# Mutation trials on a nanobody designed against an ACT domain-containing protein

The target was an ACT domain-containing protein from Alphaproteobacteria.

Target sequence: MPDAPAGPKQDAERCVRAIFFVTAPADPSLVPRLVEPFAKLGLTPSRLHISREDGDGAEVSADLRIQDIPANTAHLLEKALRRIVGVRSVIALVE

Starting nanobody, numbered sequentially: QVQLVESGGGLVQAGGSLRLSCGASGTSGSILLMGWYRQASGKQRELVASIQEDGETFYADSVKGRFTISRDNAKNTVYLQMNSLKPEDTAVYYCKAMVLYREDVQRYWGQGTQVTVSS

In silico complex, binder last:
Amino acid sequence: MPDAPAGPKQDAERCVRAIFFVTAPADPSLVPRLVEPFAKLGLTPSRLHISREDGDGAEVSADLRIQDIPANTAHLLEKALRRIVGVRSVIALVE
Amino acid sequence: QVQLVESGGGLVQAGGSLRLSCGASGTSGSILLMGWYRQASGKQRELVASIQEDGETFYADSVKGRFTISRDNAKNTVYLQMNSLKPEDTAVYYCKAMVLYREDVQRYWGQGTQVTVSS
């Protein structure tokens, strides 16, 4: 007897758009580390903008955006960004 | 157009306390982050403390345990309580806000308030 579909699988989570704003010291090694979590998940950000204007150039802020990913993937990205040594703040907006 | 107005600076003896205030007006987007930076004469402007919209805070190592950042959501105001002040805390203190408006992040700075700590 075939399984009756109960509708879409619950593990097919709603896809979301995620925006991450990150602040950190202007350490040359940080730029690649900010994108590494995306690469490890096979994802290309839809926006990557890094600015080095704050604190007379001693601070970077990053605007990283991605869309059409599962909500749990956005959560994993946020956690990965917060674990980067030197990161001061991570503001995640999930819609 | 966001405007940031700092107040509360002044002259204080070492060991003393000051409370800085920064009010944000004219906001038409979400304030993501507010913070305090300081710049001593001849030095680079450095982050002192910041607070996110969700209340998470960051402190520079040089001020941990002595300074406390807080916010008043009703007034769009952030405070920096500075205790156990030292002469090396002497600087111009600047308020900063990061605001998300129509997909753009905008950065605003106040004009600064002088804090002078005498020995």
């Amino acid at each position: 007897m075939p399984d009756a579909p109960a509708g879409p699988k619950q593990d097919a989570e709603r896809c979301v758009r995620a925006i991450f704003f990150v602040t950190a010291p202007a350490d040359p090694s940080l730029v690649p580390r900010l994108v590494e979590p995306f690469a490890k998940l096979g994802l290309t950000p839809s926006r990557l903008h890094i600015s080095r204007e704050d604190g007379d150039g001693a601070e970077v802020s990053a605007d990283l955006r991605i869309q059409d990913i599962p909500a749990n993937t956005a959560h994993l990205l946020e956690k990965a960004l917060r674990r980067i040594v030197g990161v001061r703040s991570v503001i995640a907006l999930v819609e | 157009q966001v405007q940031l107005v700092e107040s509360g600076g002044g002259l204080v003896q070492a060991g003393g306390s000051l409370r800085l205030s920064c009010g944000a007006s004219g906001t038409s987007g979400s304030i993501l982050l507010m913070g305090w930076y300081r710049q001593a004469s001849g030095k680079q402007r450095e982050l002192v403390a910041s607070i996110q919209e969700d209340g998470e805070t960051f402190y520079a190592d040089s001020v941990k345990g002595r300074f406390t950042i807080s916010r008043d959501n009703a007034k769009n105001t952030v405070y920096l309580q500075m205790n156990s002040l030292k002469p090396e805390d002497t600087a111009v203190y600047y308020c900063k806000a990061m605001v998300l408006y129509r997909e753009d992040v905008q950065r605003y700075w106040g004009q600064g308030t002088q804090v002078t700590v005498s020995s």

All structures and binding effects are model predictions, and experiments might show otherwise.

Trial 1. L32I and L33I in CDR1 were combined with R107K in CDR3. Leu32 had packed against target Phe21 and Ile91, Leu33 had grazed target Thr23, Ser89 and Ile91, and Arg107 had formed a salt bridge with target Asp54 and a hydrogen bond with Ser61. The mutations were predicted to be damaging. The nanobody could not be placed reliably, so preserving hydrophobicity and charge was apparently not enough.

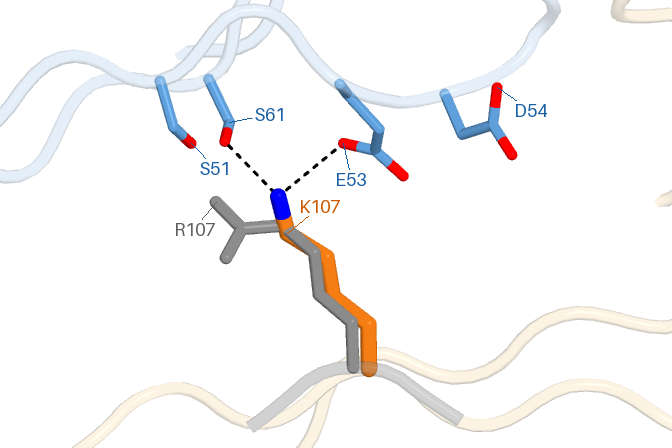
R107K near target Asp54 and Ser61, with the old side chain in gray, the new one in orange and target residues in blue. Each close-up shows one of several predicted models, with close polar atoms joined by dashes; the text counts only contacts that most of the models share.

Trial 2. L33F enlarged the CDR1 leucine, while E56R reversed the charge of a CDR2 residue lying just within reach of target Arg82. The result was a far poorer predicted binder. No dependable binding geometry emerged to show which mutation was responsible.

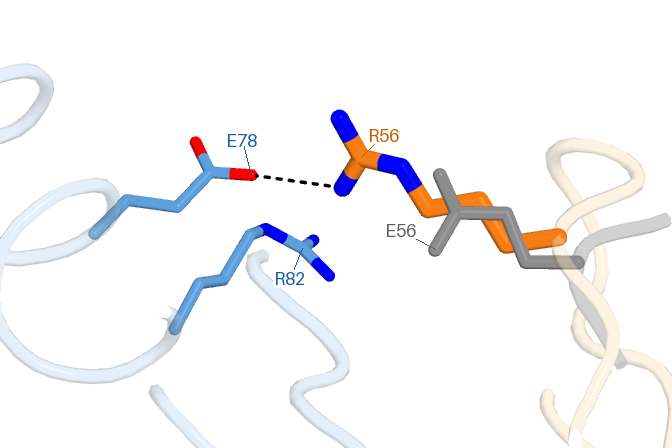
E56R with target Glu78 and Arg82.

Trial 3. F58L in CDR2 accompanied V99I and E103G in CDR3. Phe58 had rested against target Arg88, and Val99 had no lasting contact. Glu103 had formed salt bridges with target Arg17 and Arg65, and its backbone had hydrogen-bonded to Arg65. The modelled interface deteriorated sharply, and its arrangement became uncertain. Glycine cannot form salt bridges and loosens a loop, and either effect may have contributed.

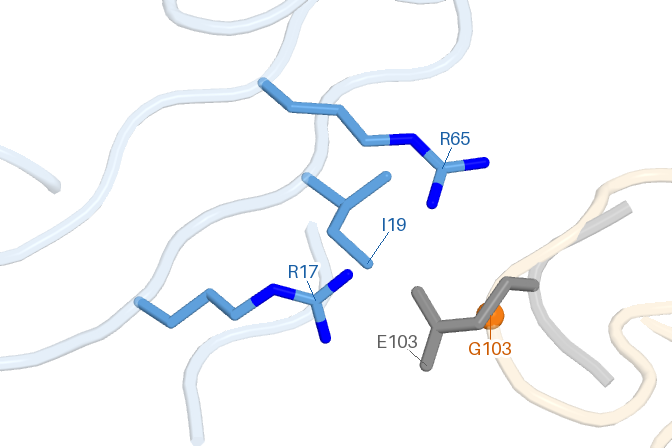
E103G with target Arg17, Ile19 and Arg65.

Trial 4. L32I and L100S (CDR3) altered two leucines that both lay against target Phe21. The pair was predicted to be very harmful. No reliable complex was obtained, plausibly because a small polar serine and a differently branched isoleucine covered this exposed ring poorly.

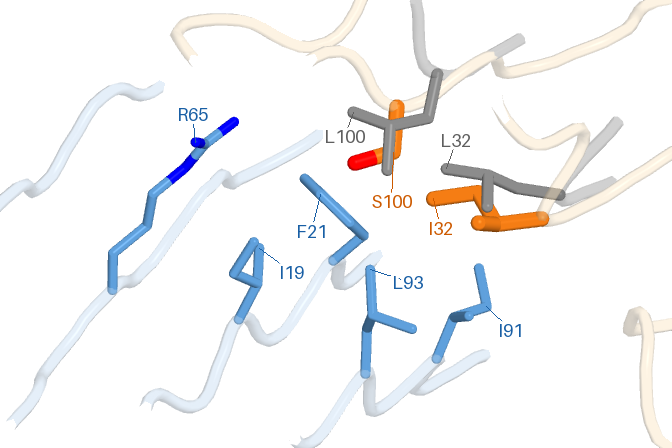
L32I and L100S around target Phe21, Ile91 and Leu93.

Trial 5. F58S, E103G and V105I changed the partner of target Arg88, the glutamate bridging target Arg17 and Arg65, and a CDR3 valine touching target Phe21. The modelled interaction became much weaker. The nanobody's position was unresolved, perhaps because a ring and a charge had been removed from separate parts of the interface.

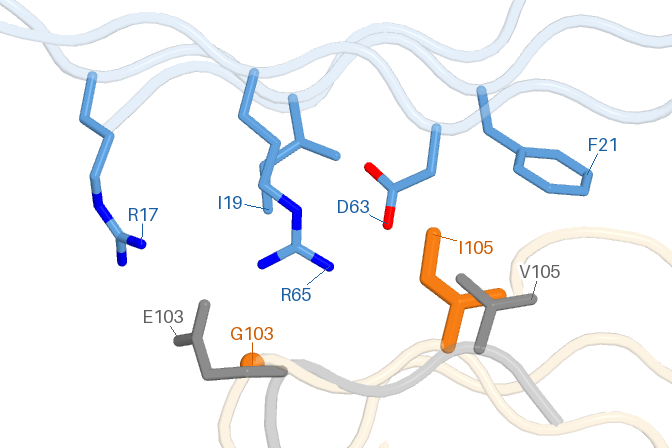
E103G and V105I near target Arg17, Phe21 and Arg65.

Trial 6. L33N and D104L replaced two peripheral residues: Leu33, near target Ile91, and CDR3 Asp104, which only brushed target Arg47. Together they were predicted to be highly damaging, and no trustworthy binding mode remained. The faint original contacts did not explain so large a loss.

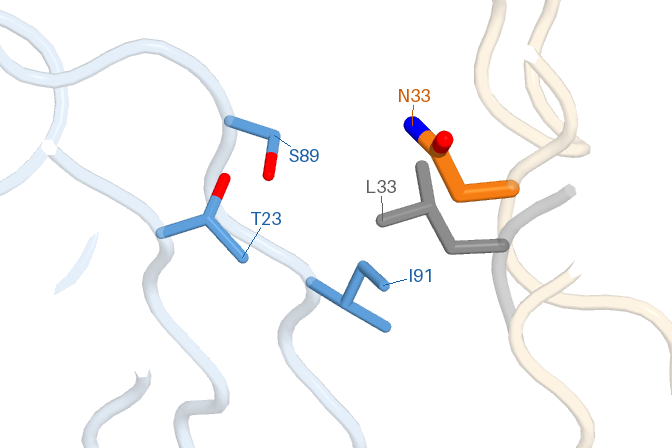
L33N with target Thr23, Ser89 and Ile91.

Trial 7. F58N and L100R put polar side chains in place of those packed against target Arg88 and Phe21, respectively. This gave a poorer predicted binder. Asn58 hydrogen-bonded to the target Arg88 backbone, while Arg100 reached target Leu93 and formed a salt bridge with Glu95. Binder Leu33 and Met98 gained packing against target Ile91, but binder Gln52 lost its packing against Ser89 and Ile91. The new contacts apparently did not compensate for those surrendered.

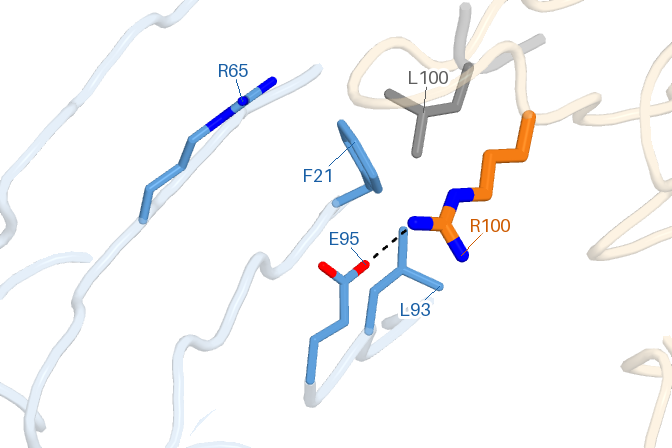
L100R with target Phe21, Leu93 and Glu95.

Trial 8. L33K was joined by K96P and M98L in CDR3. Lys96 had formed salt bridges with target Asp54 and Glu59, whereas Leu33 and Met98 had only skimmed the surface around target Thr23. The modelled interface deteriorated severely, with no well-defined placement. Proline was a likely contributor, since it removes the charge facing these acids and can distort a strand.

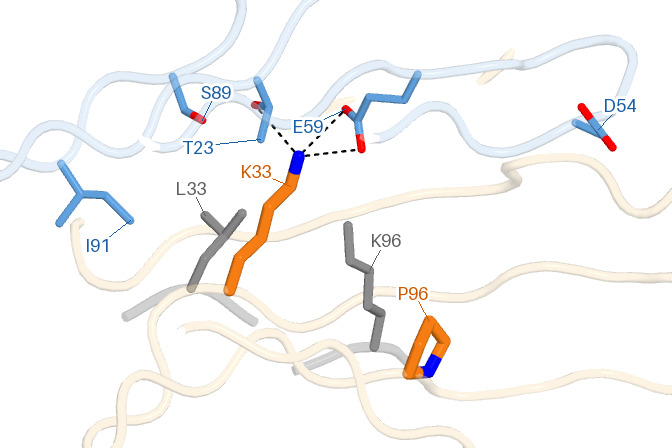
L33K and K96P near target Thr23, Asp54, Glu59 and Ile91.

Trial 9. E56R was paired with R107H. Glu56 had been marginally in contact with target Arg82, and Arg107 had engaged target Asp54 and Ser61. The combination was predicted to be advantageous and became the current lead. Arg56 packed against the helical target residue Arg82 despite their like charges, as arginines can by stacking. His107 kept only a faint contact with target Ser61, so the old salt bridge was dispensable here. Neither mutation could be credited alone, although the result cast suspicion on L33F in trial 2.

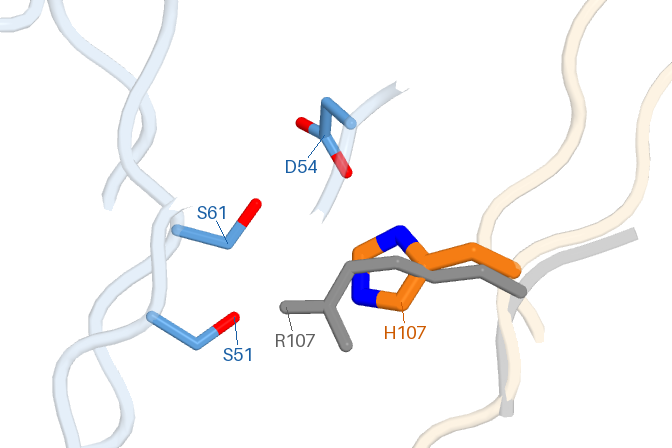
R107H with target Ser51, Asp54 and Ser61.

Trial 10. The current lead, now carrying Arg56 and His107, received F58Q and E103K at the positions facing target Arg88 and the target Arg17/Arg65 pair. The modelled interaction became weaker. Gln58 still packed against Arg88 and added a hydrogen bond to its backbone. Lys103 kept the backbone hydrogen bond to Arg65 but lost both salt bridges, and a positive charge probably suited this basic patch poorly.

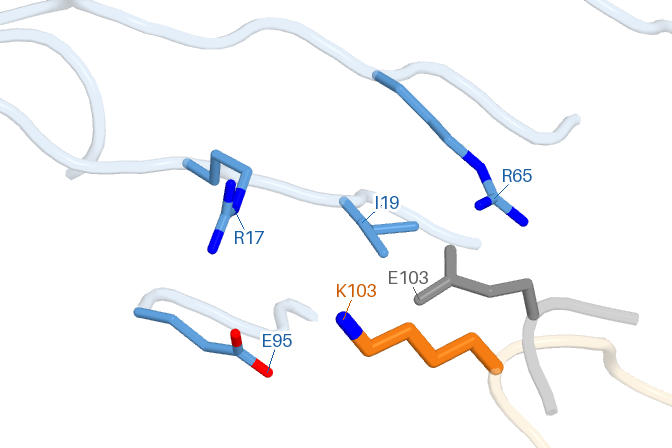
E103K with target Arg17, Arg65 and Glu95.

Trial 11. E53G, L100S and E103D shortened three side chains: CDR2 Glu53, lightly touching target Ile91; Leu100, against target Phe21; and Glu103, bridging the two target arginines. The variant was a much poorer predicted binder. Asp103 preserved both salt bridges, and binder Arg56 gained one with target Glu78, but Gly53 and Ser100 made no persistent contact. Lost cover over Phe21 was a plausible cause, as in trial 4.

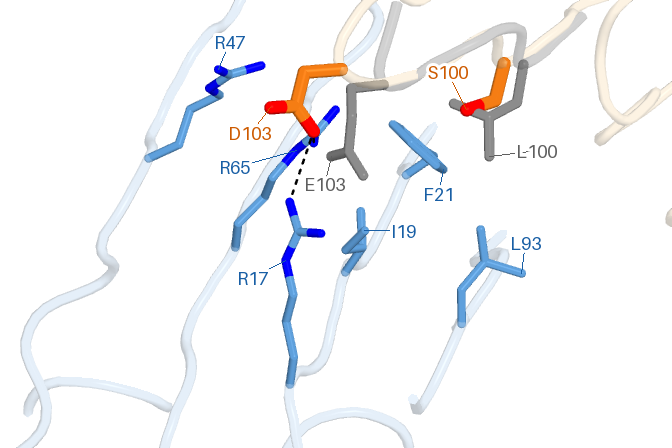
E103D and L100S near target Arg17, Phe21 and Arg65.

Trial 12. L100I and V105I modified both CDR3 residues packed against target Phe21, and E103Q neutralized the partner of target Arg17 and Arg65. The set was predicted to be harmful. Ile105 stayed on Phe21, but Ile100 shifted to target Leu93, and Gln103 retained only the backbone hydrogen bond. Lost charge pairing and reduced ring coverage probably outweighed small gains elsewhere, including a hydrogen bond from framework Gln39 to target Asp56.

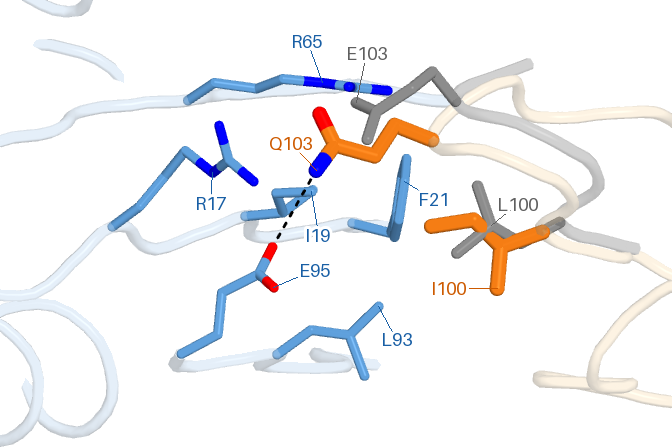
E103Q and L100I near target Arg17, Phe21, Arg65 and Leu93.

Trial 13. L32K and L33Y replaced the CDR1 leucines, the first packed against target Phe21 and Ile91 and the second only loosely engaged. The modelled interface deteriorated markedly. Lys32 touched target Ile91 and Leu93 but left Phe21, while Tyr33 settled against target Ser89 and Ile91. A charge on this hydrophobic patch may have been costly, as may the extra bulk beside it.

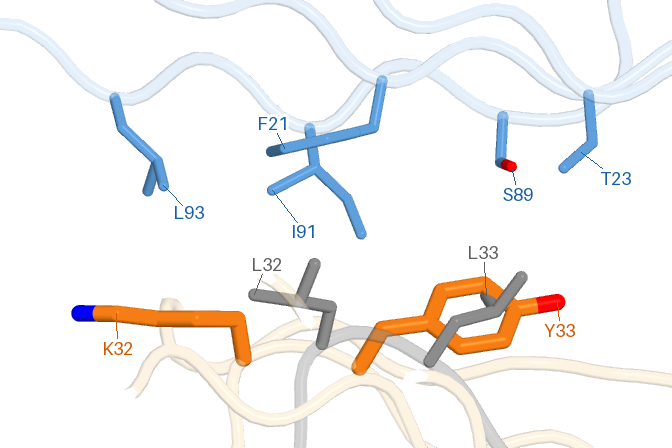
L32K and L33Y near target Phe21, Ser89, Ile91 and Leu93.

Trial 14. F58L and V99I changed the ring against target Arg88 and a valine without steady contacts. Predicted binding was weaker than for the current lead. Leu58 still packed against Arg88, and Ile99 remained unengaged. An aromatic face may suit arginine better through cation–π attraction, although an indirect effect of Ile99 on CDR3 was also possible.

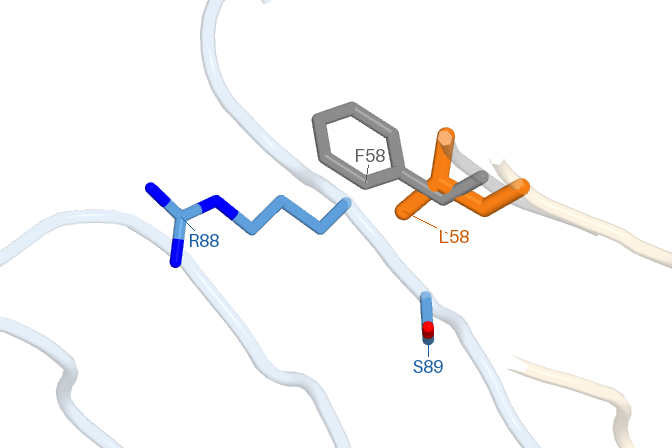
F58L with target Arg88 and Ser89.

Trial 15. L32P, F58P and L100V altered a residue in each CDR, affecting contacts with target Phe21, Ile91 and Arg88. They were predicted to be severely damaging. The complex could not be modelled with confidence, possibly because the prolines strained the backbone while all three side chains lost reach.

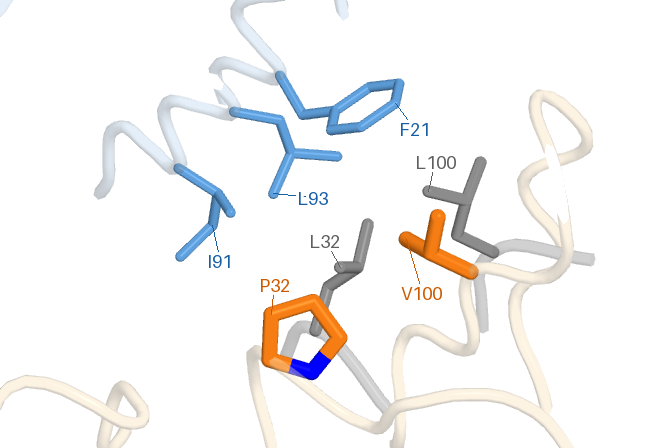
L32P and L100V near target Phe21, Ile91 and Leu93.

Trial 16. F58W and E103W introduced tryptophans opposite target Arg88 and in place of the glutamate paired with target Arg17 and Arg65. The outcome was a poorer predicted binder. Trp58 maintained the Arg88 packing, and Trp103 kept its backbone hydrogen bond while spreading over target Ile19, Leu93 and Glu95. That added surface may not have repaid the lost salt bridges, or Trp58 may have been too large.

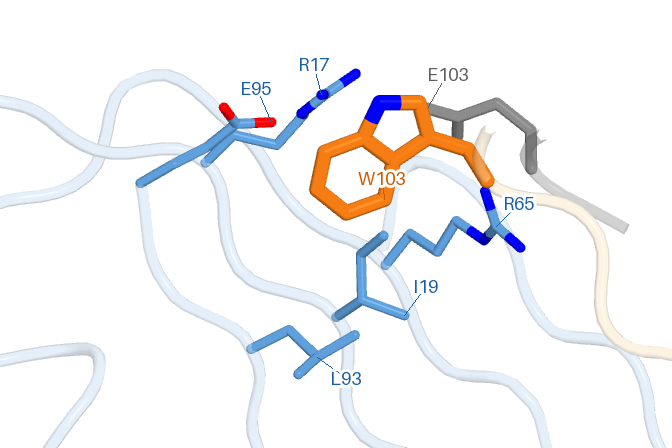
E103W with target Arg17, Ile19, Arg65 and Leu93.

Trial 17. L33T and H107V placed β-branched residues at two lightly engaged positions, near target Ile91 and Ser61, respectively. The modelled interaction became far weaker, and the binding geometry was no longer dependable. Direct contacts offered little explanation, but either residue might have been supporting the shape of its loop.

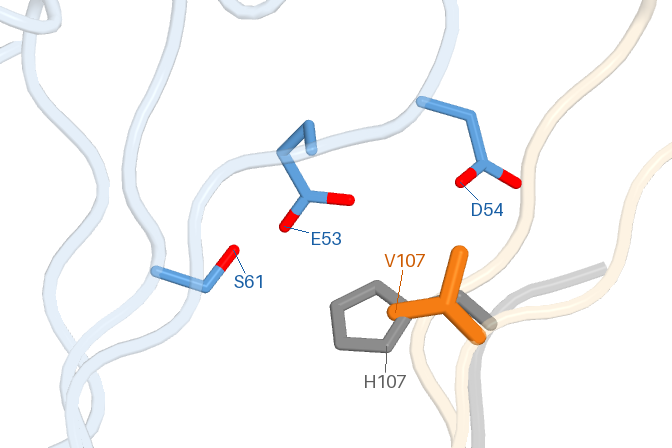
H107V with target Glu53, Asp54 and Ser61.

Trial 18. R56W, L100F and E103A replaced the partners of target Arg82, Phe21 and the Arg17/Arg65 pair, respectively. The combination was predicted to be harmful. Phe100 packed broadly across target Ile19, Phe21 and Leu93, but Trp56 scarcely reached Arg82, and Ala103 kept only the backbone hydrogen bond. Those losses could have masked any benefit from the phenylalanine.

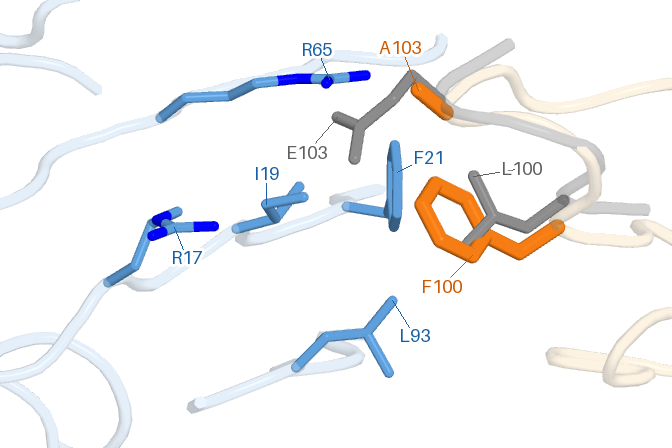
L100F and E103A near target Arg17, Phe21, Arg65 and Leu93.

Trial 19. F58Y, D104E and V105P were made together. Phe58 had packed against target Arg88 and Val105 against target Phe21, while Asp104 had no stable contact in the current lead. The modelled interface improved, and all three mutations were kept. Tyr58 and Pro105 preserved the packing, and the longer Glu104 formed salt bridges with target Arg47 and Arg65, despite lying near target Asp63. Binder Glu103 lost its Arg65 salt bridge and sat close to target Glu95, but remained paired with Arg17. Wider pairing with the arginines and a stiffer CDR3 were plausible reasons, though neither was isolated.

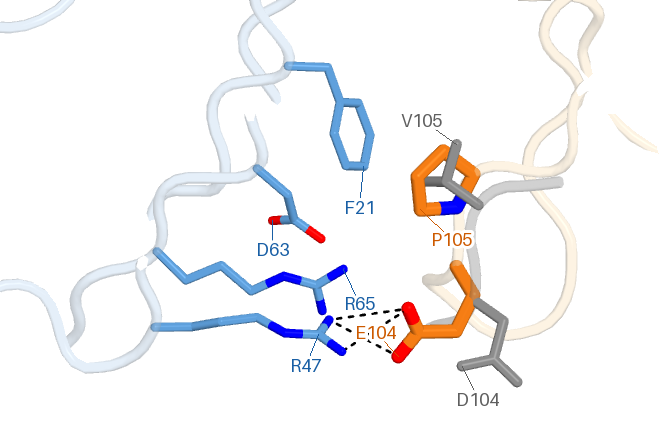
D104E and V105P with target Phe21, Arg47, Asp63 and Arg65.

The best design overall came from trial 19 and carried E56R, F58Y, D104E, V105P and R107H. It was a far better predicted binder than the starting nanobody, with a confidently modelled interface.

Final sequence: QVQLVESGGGLVQAGGSLRLSCGASGTSGSILLMGWYRQASGKQRELVASIQEDGRTYYADSVKGRFTISRDNAKNTVYLQMNSLKPEDTAVYYCKAMVLYREEPQHYWGQGTQVTVSS

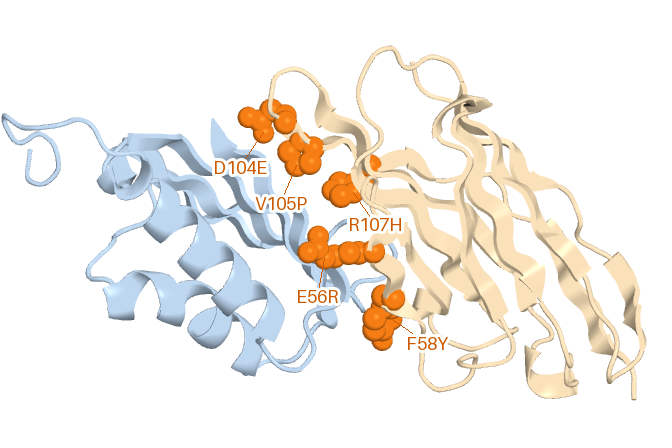
The whole final complex, with the target in pale blue, the binder in pale orange and side chains that differ from the start as orange spheres.

Because mutations were always combined, the preferences at individual positions remain inferences. On the target's strands, the predictions favor nonpolar cover for Phe21 and Ile91, supplied by binder Leu32, Met98, Leu100 and Pro105, with Gln52 packing alongside and hydrogen-bonding to the target Val90 backbone. They favor acidic residues at binder positions 103 and 104 for target Arg17, Arg47 and Arg65, and a moderately sized aromatic ring at position 58 for target Arg88. Binder Arg56 against target Arg82 and His107 against target Asp54 were favored as a pair. The acidic patch of target Asp54 and Glu59 was met by binder Lys96 and framework Tyr37 and Trp109.

The predictions argue against uncovering target Phe21, removing the negative charge at binder position 103, or placing proline at binder positions 32, 58 or 96. They also favor keeping binder Leu33, since every variant that replaced it fared worse despite its modest contacts.